# Reading a nanobody interface with a STAS domain

The target is a STAS domain-containing protein from Bacillaceae: MYKFKIDDKEKVLHITAEGFFKNNESTEFMETLYETFGSIQATEYDLIVDLIHLNVIKQNLVYRIADAFELYDELGFRNIVIVNPISILAKVQLFNIARSVHFSGTFVDSLEEWRTH

The starting binder is a nanobody (VHH): EVQLVESGGGLVQPGGSLTLSCAASGFTVSDYTFAWYRQAPGKKRELVAFIFTFGGTFYMDSVKGRFTISRDNAKNSVYLQMNSLRAEDTAVYYCAARSRSSRPRSWGQGTLVTVSS

Numbering runs sequentially along each chain and follows no antibody scheme. The target site is mostly helical. Its Y34, F37, G38, L71 and L75 form a largely nonpolar patch beside the acidic D67, E70, D73 and E74, and a loop carrying H102 lies at the edge.

At the start, the binder's CDR2 lays F50, F52 and F58 against the helices, while its T53 hydrogen-bonds to target E70. Framework Y37 and CDR3 R105 meet target E74, and framework M60 and D61 rest on target G38.

All structures and outcomes here are computed predictions, and none has been confirmed by experiment. Mutations are always in the binder, and each variant is compared with its parent, the best design so far.

## CDR1 and CDR3

T33S/R100P is expected to be a weaker binder than the parent. In the parent, CDR1 T33 grazes target E70, and the backbone of CDR3 R100 hydrogen-bonds to target H102. The variant cannot be placed reliably on the target. Proline restricts the backbone and lacks an amide hydrogen, which might disturb CDR3, but either mutation could be responsible.

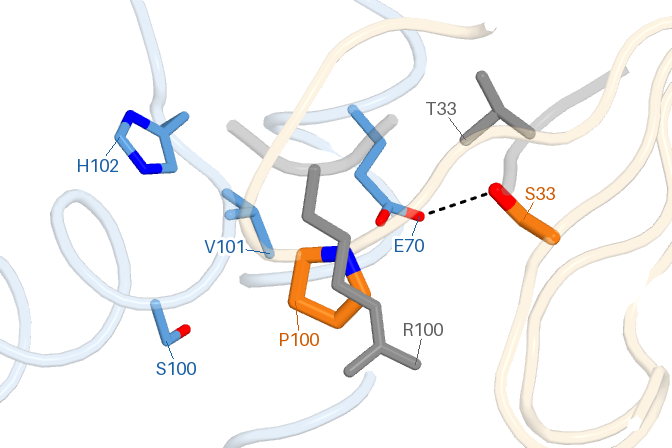
T33S/R100P near target E70, S100, V101 and H102, with old side chains gray, new ones orange and target residues blue. Here and below, any dashes link polar atoms that lie close in one sampled model; the text goes by what most predictions agree on, which may be fewer bonds.

V29I leaves predicted binding about the same. Neither side chain at this CDR1 position keeps a contact with the target. A salt bridge appears between binder R98 and target E74 without evident benefit, and the parent stays.

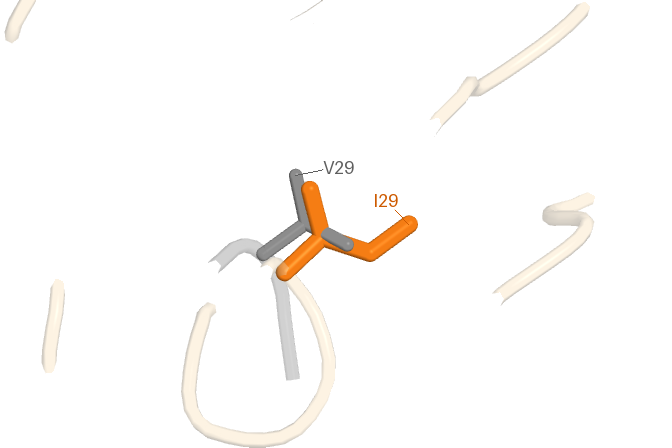
V29I, with no target residue close enough to draw.

With R98H, a much weaker binder is expected. CDR3 R98 only brushes target E70 and D73, yet the histidine variant has no dependable pose. Histidine is shorter and mostly neutral, so the loss may reflect a need for positive charge near these acids.

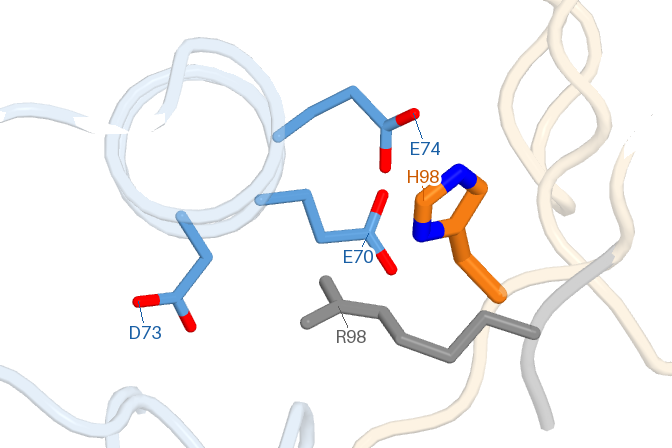
R98H laid onto the parent's pose, with target E70, D73 and E74.

## CDR2 and its neighbors against the helices

F52W is expected to be a much stronger binder. Like phenylalanine, the tryptophan lies against target Y34, D67, E70 and L71, but it adds hydrogen bonds to E70 and the backbone of D67. Elsewhere, binder F54 now meets target D67, and binder R105 bonds to the backbone of target D73. A ring with a polar NH plausibly suits this border between nonpolar and acidic surface. This variant becomes the parent.

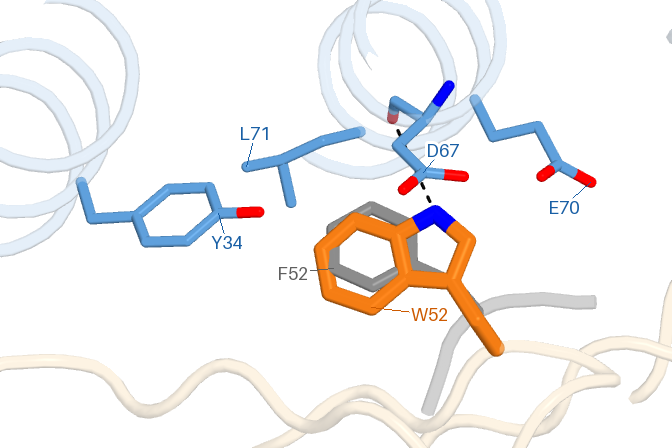
F52W among target Y34, D67, E70 and L71.

V29I/F54S gives a large gain in predicted binding. Position 29 still has no lasting contact, and serine gives up the packing of F54 against target D67. Binder F50 gains contact with target L71, while W52 loses its hydrogen bond to target E70. Since V29I did little earlier, removing a greasy ring from beside an acid is the likelier cause, though F54S is not tested alone. Both mutations are carried forward.

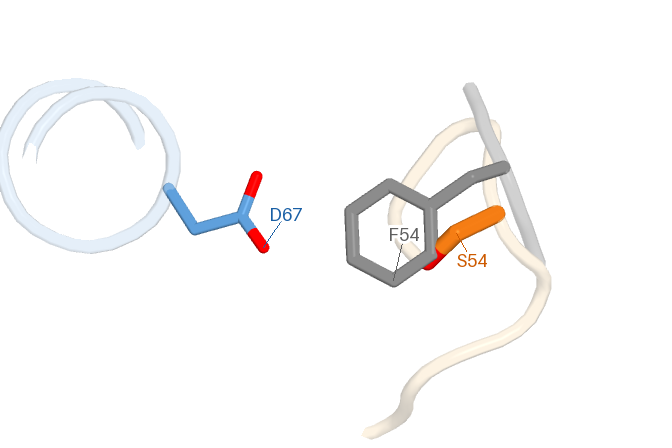
F54S beside target D67.

For F58L/R103N, the expectation is a much weaker binder. In the parent, F58 covers target Y34, F37, G38, L71 and L75, and CDR3 R103 forms a salt bridge with target D73. The variant finds no reliable placement, and this pair cannot separate the loss of a ring from the loss of a charge.

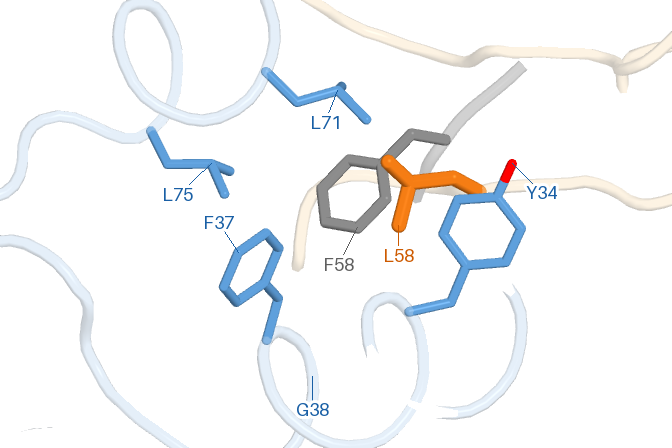
F58L with target Y34, F37, G38, L71 and L75.

F58L alone is also expected to bind much more weakly, again with an uncertain pose. This mutation is therefore enough to do the damage, and the effect of R103N remains unknown. Leucine is hydrophobic too, but probably cannot cover the patch as a broad, flat ring does.

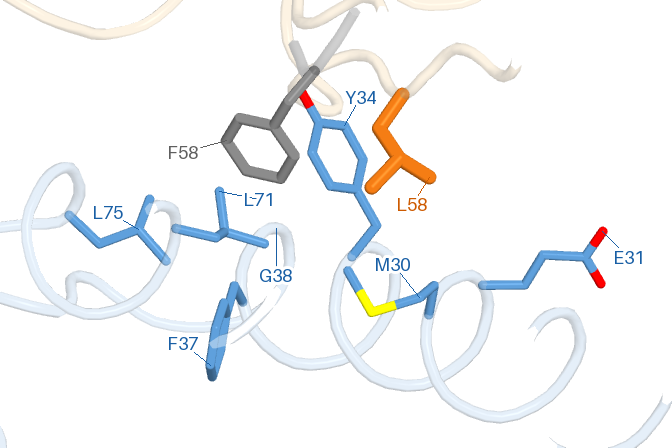
F58L surrounded by target M30, E31, Y34, F37, G38, L71 and L75.

T33N should bind about as well as the parent, according to the prediction. Asparagine turns a glancing contact with target E70 into a hydrogen bond, but binder A35 and Y37 lose their packing against target E74. The changes may cancel, and T33 is kept.

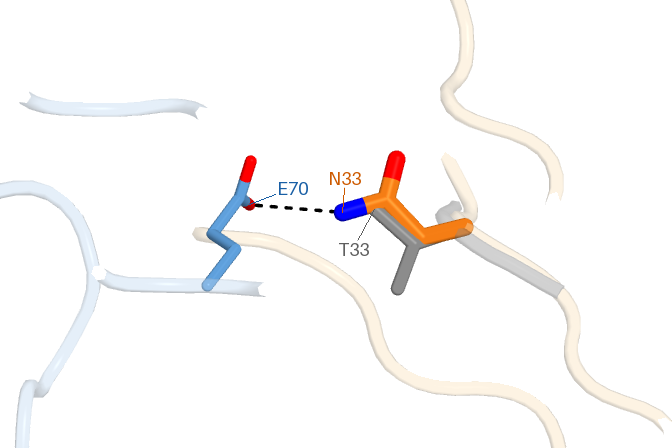
T33N next to target E70.

W52M is expected to make a stronger binder. Methionine still touches target Y34 and D67, but gives up tryptophan's packing against E70 and L71 and its bond to the D67 backbone. Binder T33 and F50 now lean on target E70, and the T53 backbone bonds to it, while binder A35 and L47 lose contact with target E74 and L75, respectively. A slimmer, flexible side chain may let its neighbors settle around E70. M52 joins I29 and S54 in the parent.

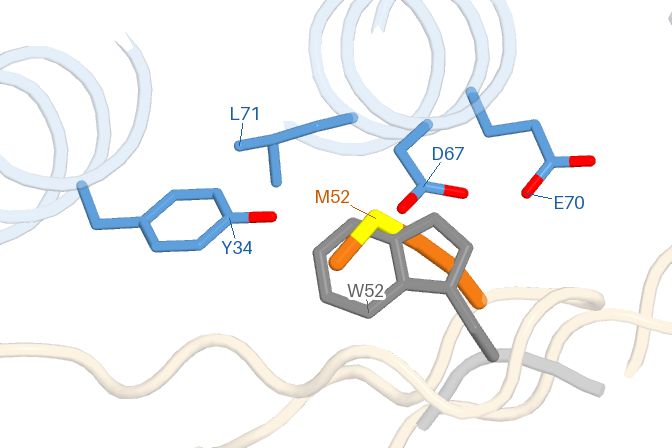
W52M with target Y34, D67, E70 and L71.

Predicted binding falls sharply with T53A. Threonine holds target E70 through packing and through side-chain and backbone hydrogen bonds, whereas alanine keeps no stable contact. Binder T33 and F50 also leave E70, and M52 leaves target Y34. A new salt bridge from binder R98 to target D73 does not compensate, which suggests that T53 organizes this region.

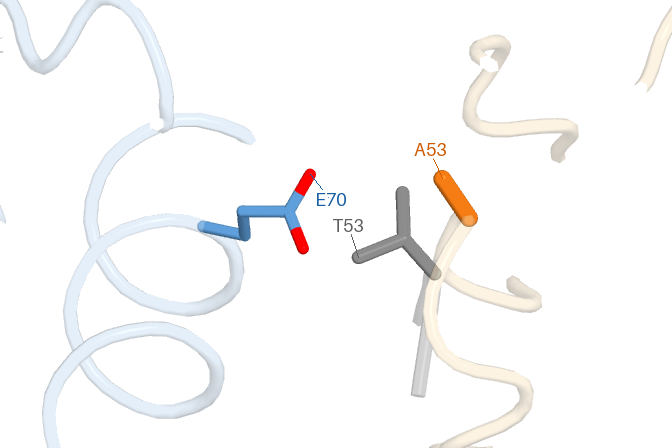
T53A beside target E70.

## CDR3 and CDR2 across the site

S102Q is expected to be neither a stronger nor a weaker binder. Serine and glutamine both merely skim target H102, so this CDR3 position seems to contribute little. The parent is retained.

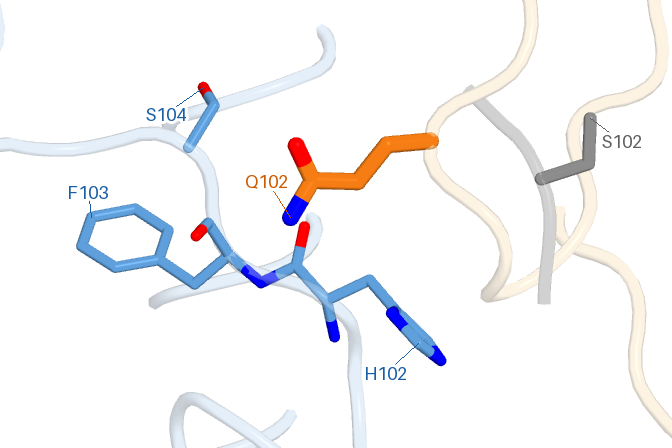
S102Q with target H102, F103 and S104, the parent laid onto the variant's pose.

S102Q/R105T is expected to be a much weaker binder. R105 forms a salt bridge with target E74 and hydrogen-bonds to its backbone, while neither T105 nor Q102 stays in touch with the target. Because S102Q alone is neutral in this parent, the loss points to R105T. Threonine is uncharged and probably too short to reach.

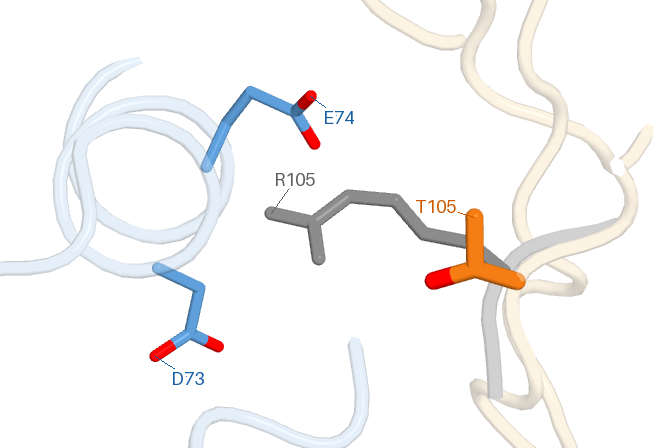
R105T near target D73 and E74.

R98H, now made in the current parent, again greatly weakens predicted binding. The arginine touches target D73 and E74 only lightly, and the variant has no trustworthy pose. Direct contacts do not explain so large an effect; longer-range attraction or support of the CDR3 shape might.

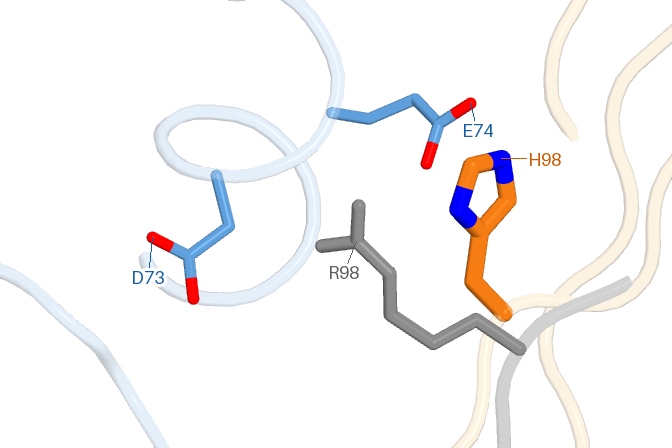
R98H laid onto the parent's pose, with target D73 and E74.

From M52Y/S54G, a much weaker binder is expected. The parent's M52 rests on target Y34 and D67, and its S54 now hydrogen-bonds to D67. The variant cannot be docked with confidence. Glycine removes a hydroxyl and loosens the loop, while tyrosine adds a rigid ring with a polar tip. Either could matter, though bulk alone is an unlikely cause, since tryptophan fits at 52.

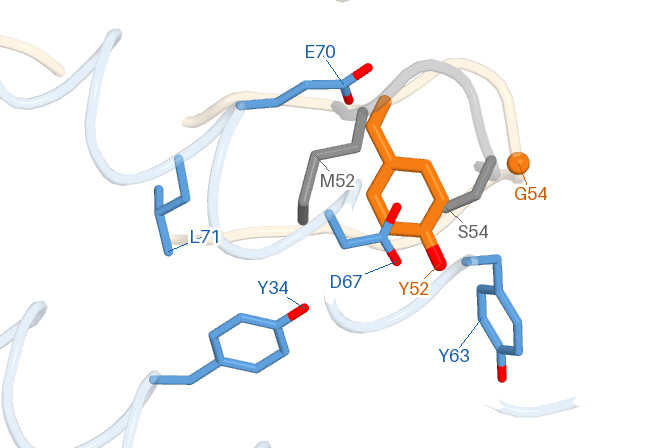
M52Y/S54G laid onto the parent's pose, with target Y34, Y63, D67, E70 and L71.

R105L is predicted to bind far more weakly. Leucine loses arginine's salt bridge and hydrogen bond to target E74 and makes no lasting contact. Binder Y37 also loses its packing on E74 and its bond to that backbone, and binder R100 loses its salt bridge to target E70. Together with the threonine result, this suggests that position 105 needs charge and reach.

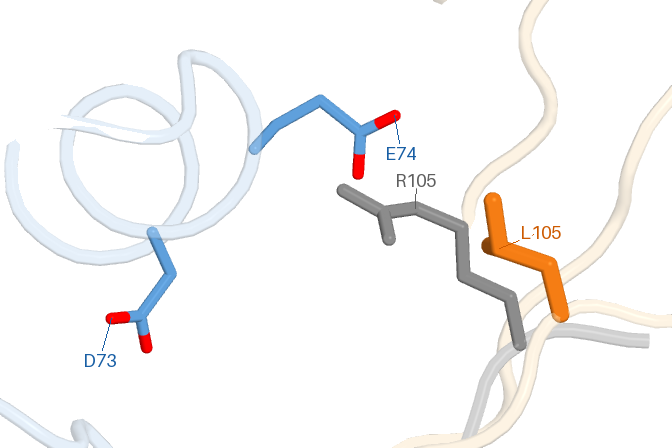
R105L near target D73 and E74.

F58M/S102A is expected to be a much weaker binder. Methionine keeps the ring's contacts with target Y34, F37, L71 and L75 but misses G38, and alanine grazes target H102 just as serine does. Glycine exposes backbone on which a flat ring can lie, so F58M is the likelier cause, in line with F58L. Neither mutation is tested alone, however.

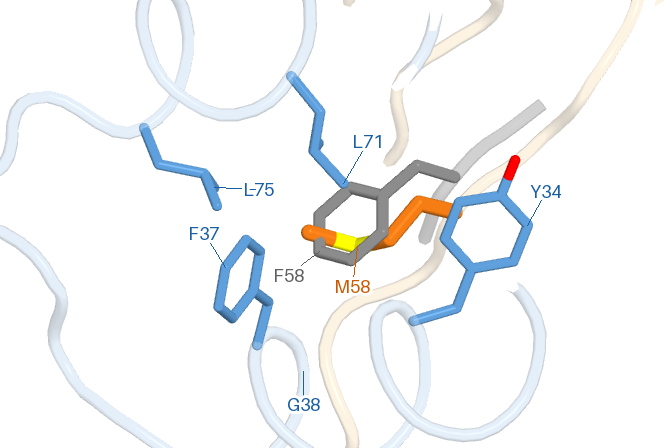
F58M with target Y34, F37, G38, L71 and L75.

With R100S, expected binding is weaker. The binder's arginine forms a salt bridge with target E70 and lies against target V101, whereas serine rests only on target H102. The new contact apparently does not repay the lost charge pairing and packing.

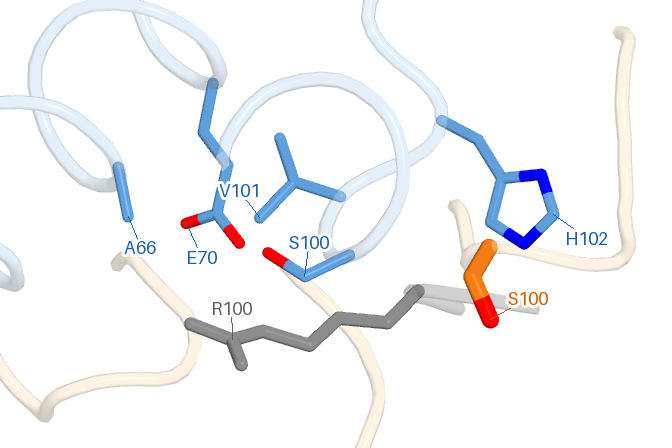
R100S among target A66, E70, S100, V101 and H102.

F50K yields what is expected to be a much weaker binder. Phenylalanine sits against target E70, L71 and E74. Lysine still touches L71 and forms salt bridges with both acids, but the nanobody adopts a different pose. The ring may help to seat the binder in a way that complementary charge cannot.

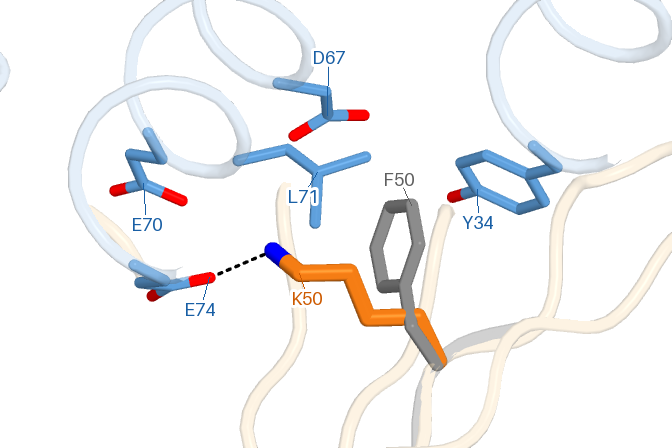
F50K with target Y34, D67, E70, L71 and E74, the parent laid onto the variant's pose.

S101N makes little difference to predicted binding. The binder's serine has only a marginal contact with target H102, and asparagine has no steady one, so there seems little to lose. The mutation is not kept.

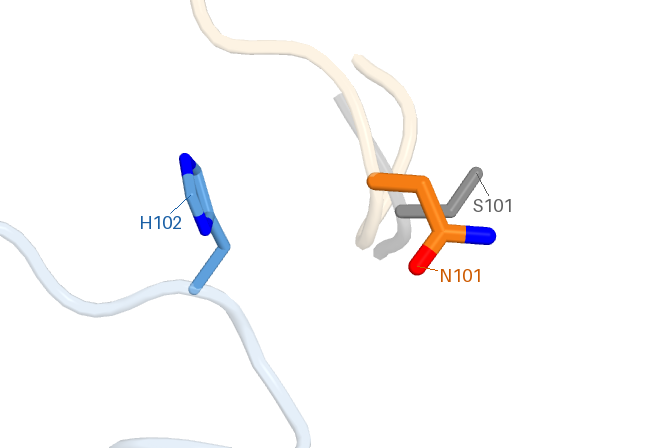
S101N beside target H102.

## The whole interface

The best design carries V29I/F52M/F54S. It has a confidently modelled interface and is expected to be a much stronger binder than the start.

Its sequence is: EVQLVESGGGLVQPGGSLTLSCAASGFTISDYTFAWYRQAPGKKRELVAFIMTSGGTFYMDSVKGRFTISRDNAKNSVYLQMNSLRAEDTAVYYCAARSRSSRPRSWGQGTLVTVSS

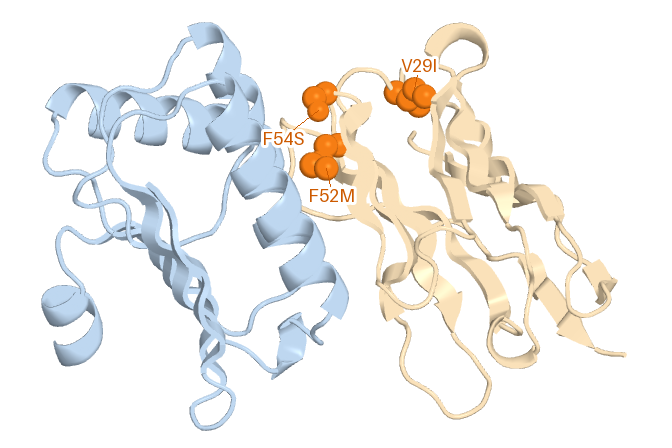
The final complex, with the target pale blue, the binder pale orange and side chains that differ from the start as orange spheres.

The predictions favor a binder that covers the nonpolar patch with flat rings and meets the acids with hydroxyls and arginines. Binder F58 spans the patch around target G38, F50 lies over target L71 and the adjacent acids, and T53 holds target E70. Methionine is the preferred residue tried at 52, with a small polar side chain apparently suiting 54. In CDR3, arginine is favored at 105 for target E74, at 100 for target E70, and at 98 despite its sparse contacts. Binder Y37, M60, D61 and R103 also contact the target, but their individual importance is untested.

The predictions argue against replacing the ring at 58 with an aliphatic chain, putting lysine at 50, trimming T53 to alanine, or giving up the arginines at 98, 100 and 105. Binder positions 29, 33, 101 and 102 tolerate the single mutations tried, with no expected gain.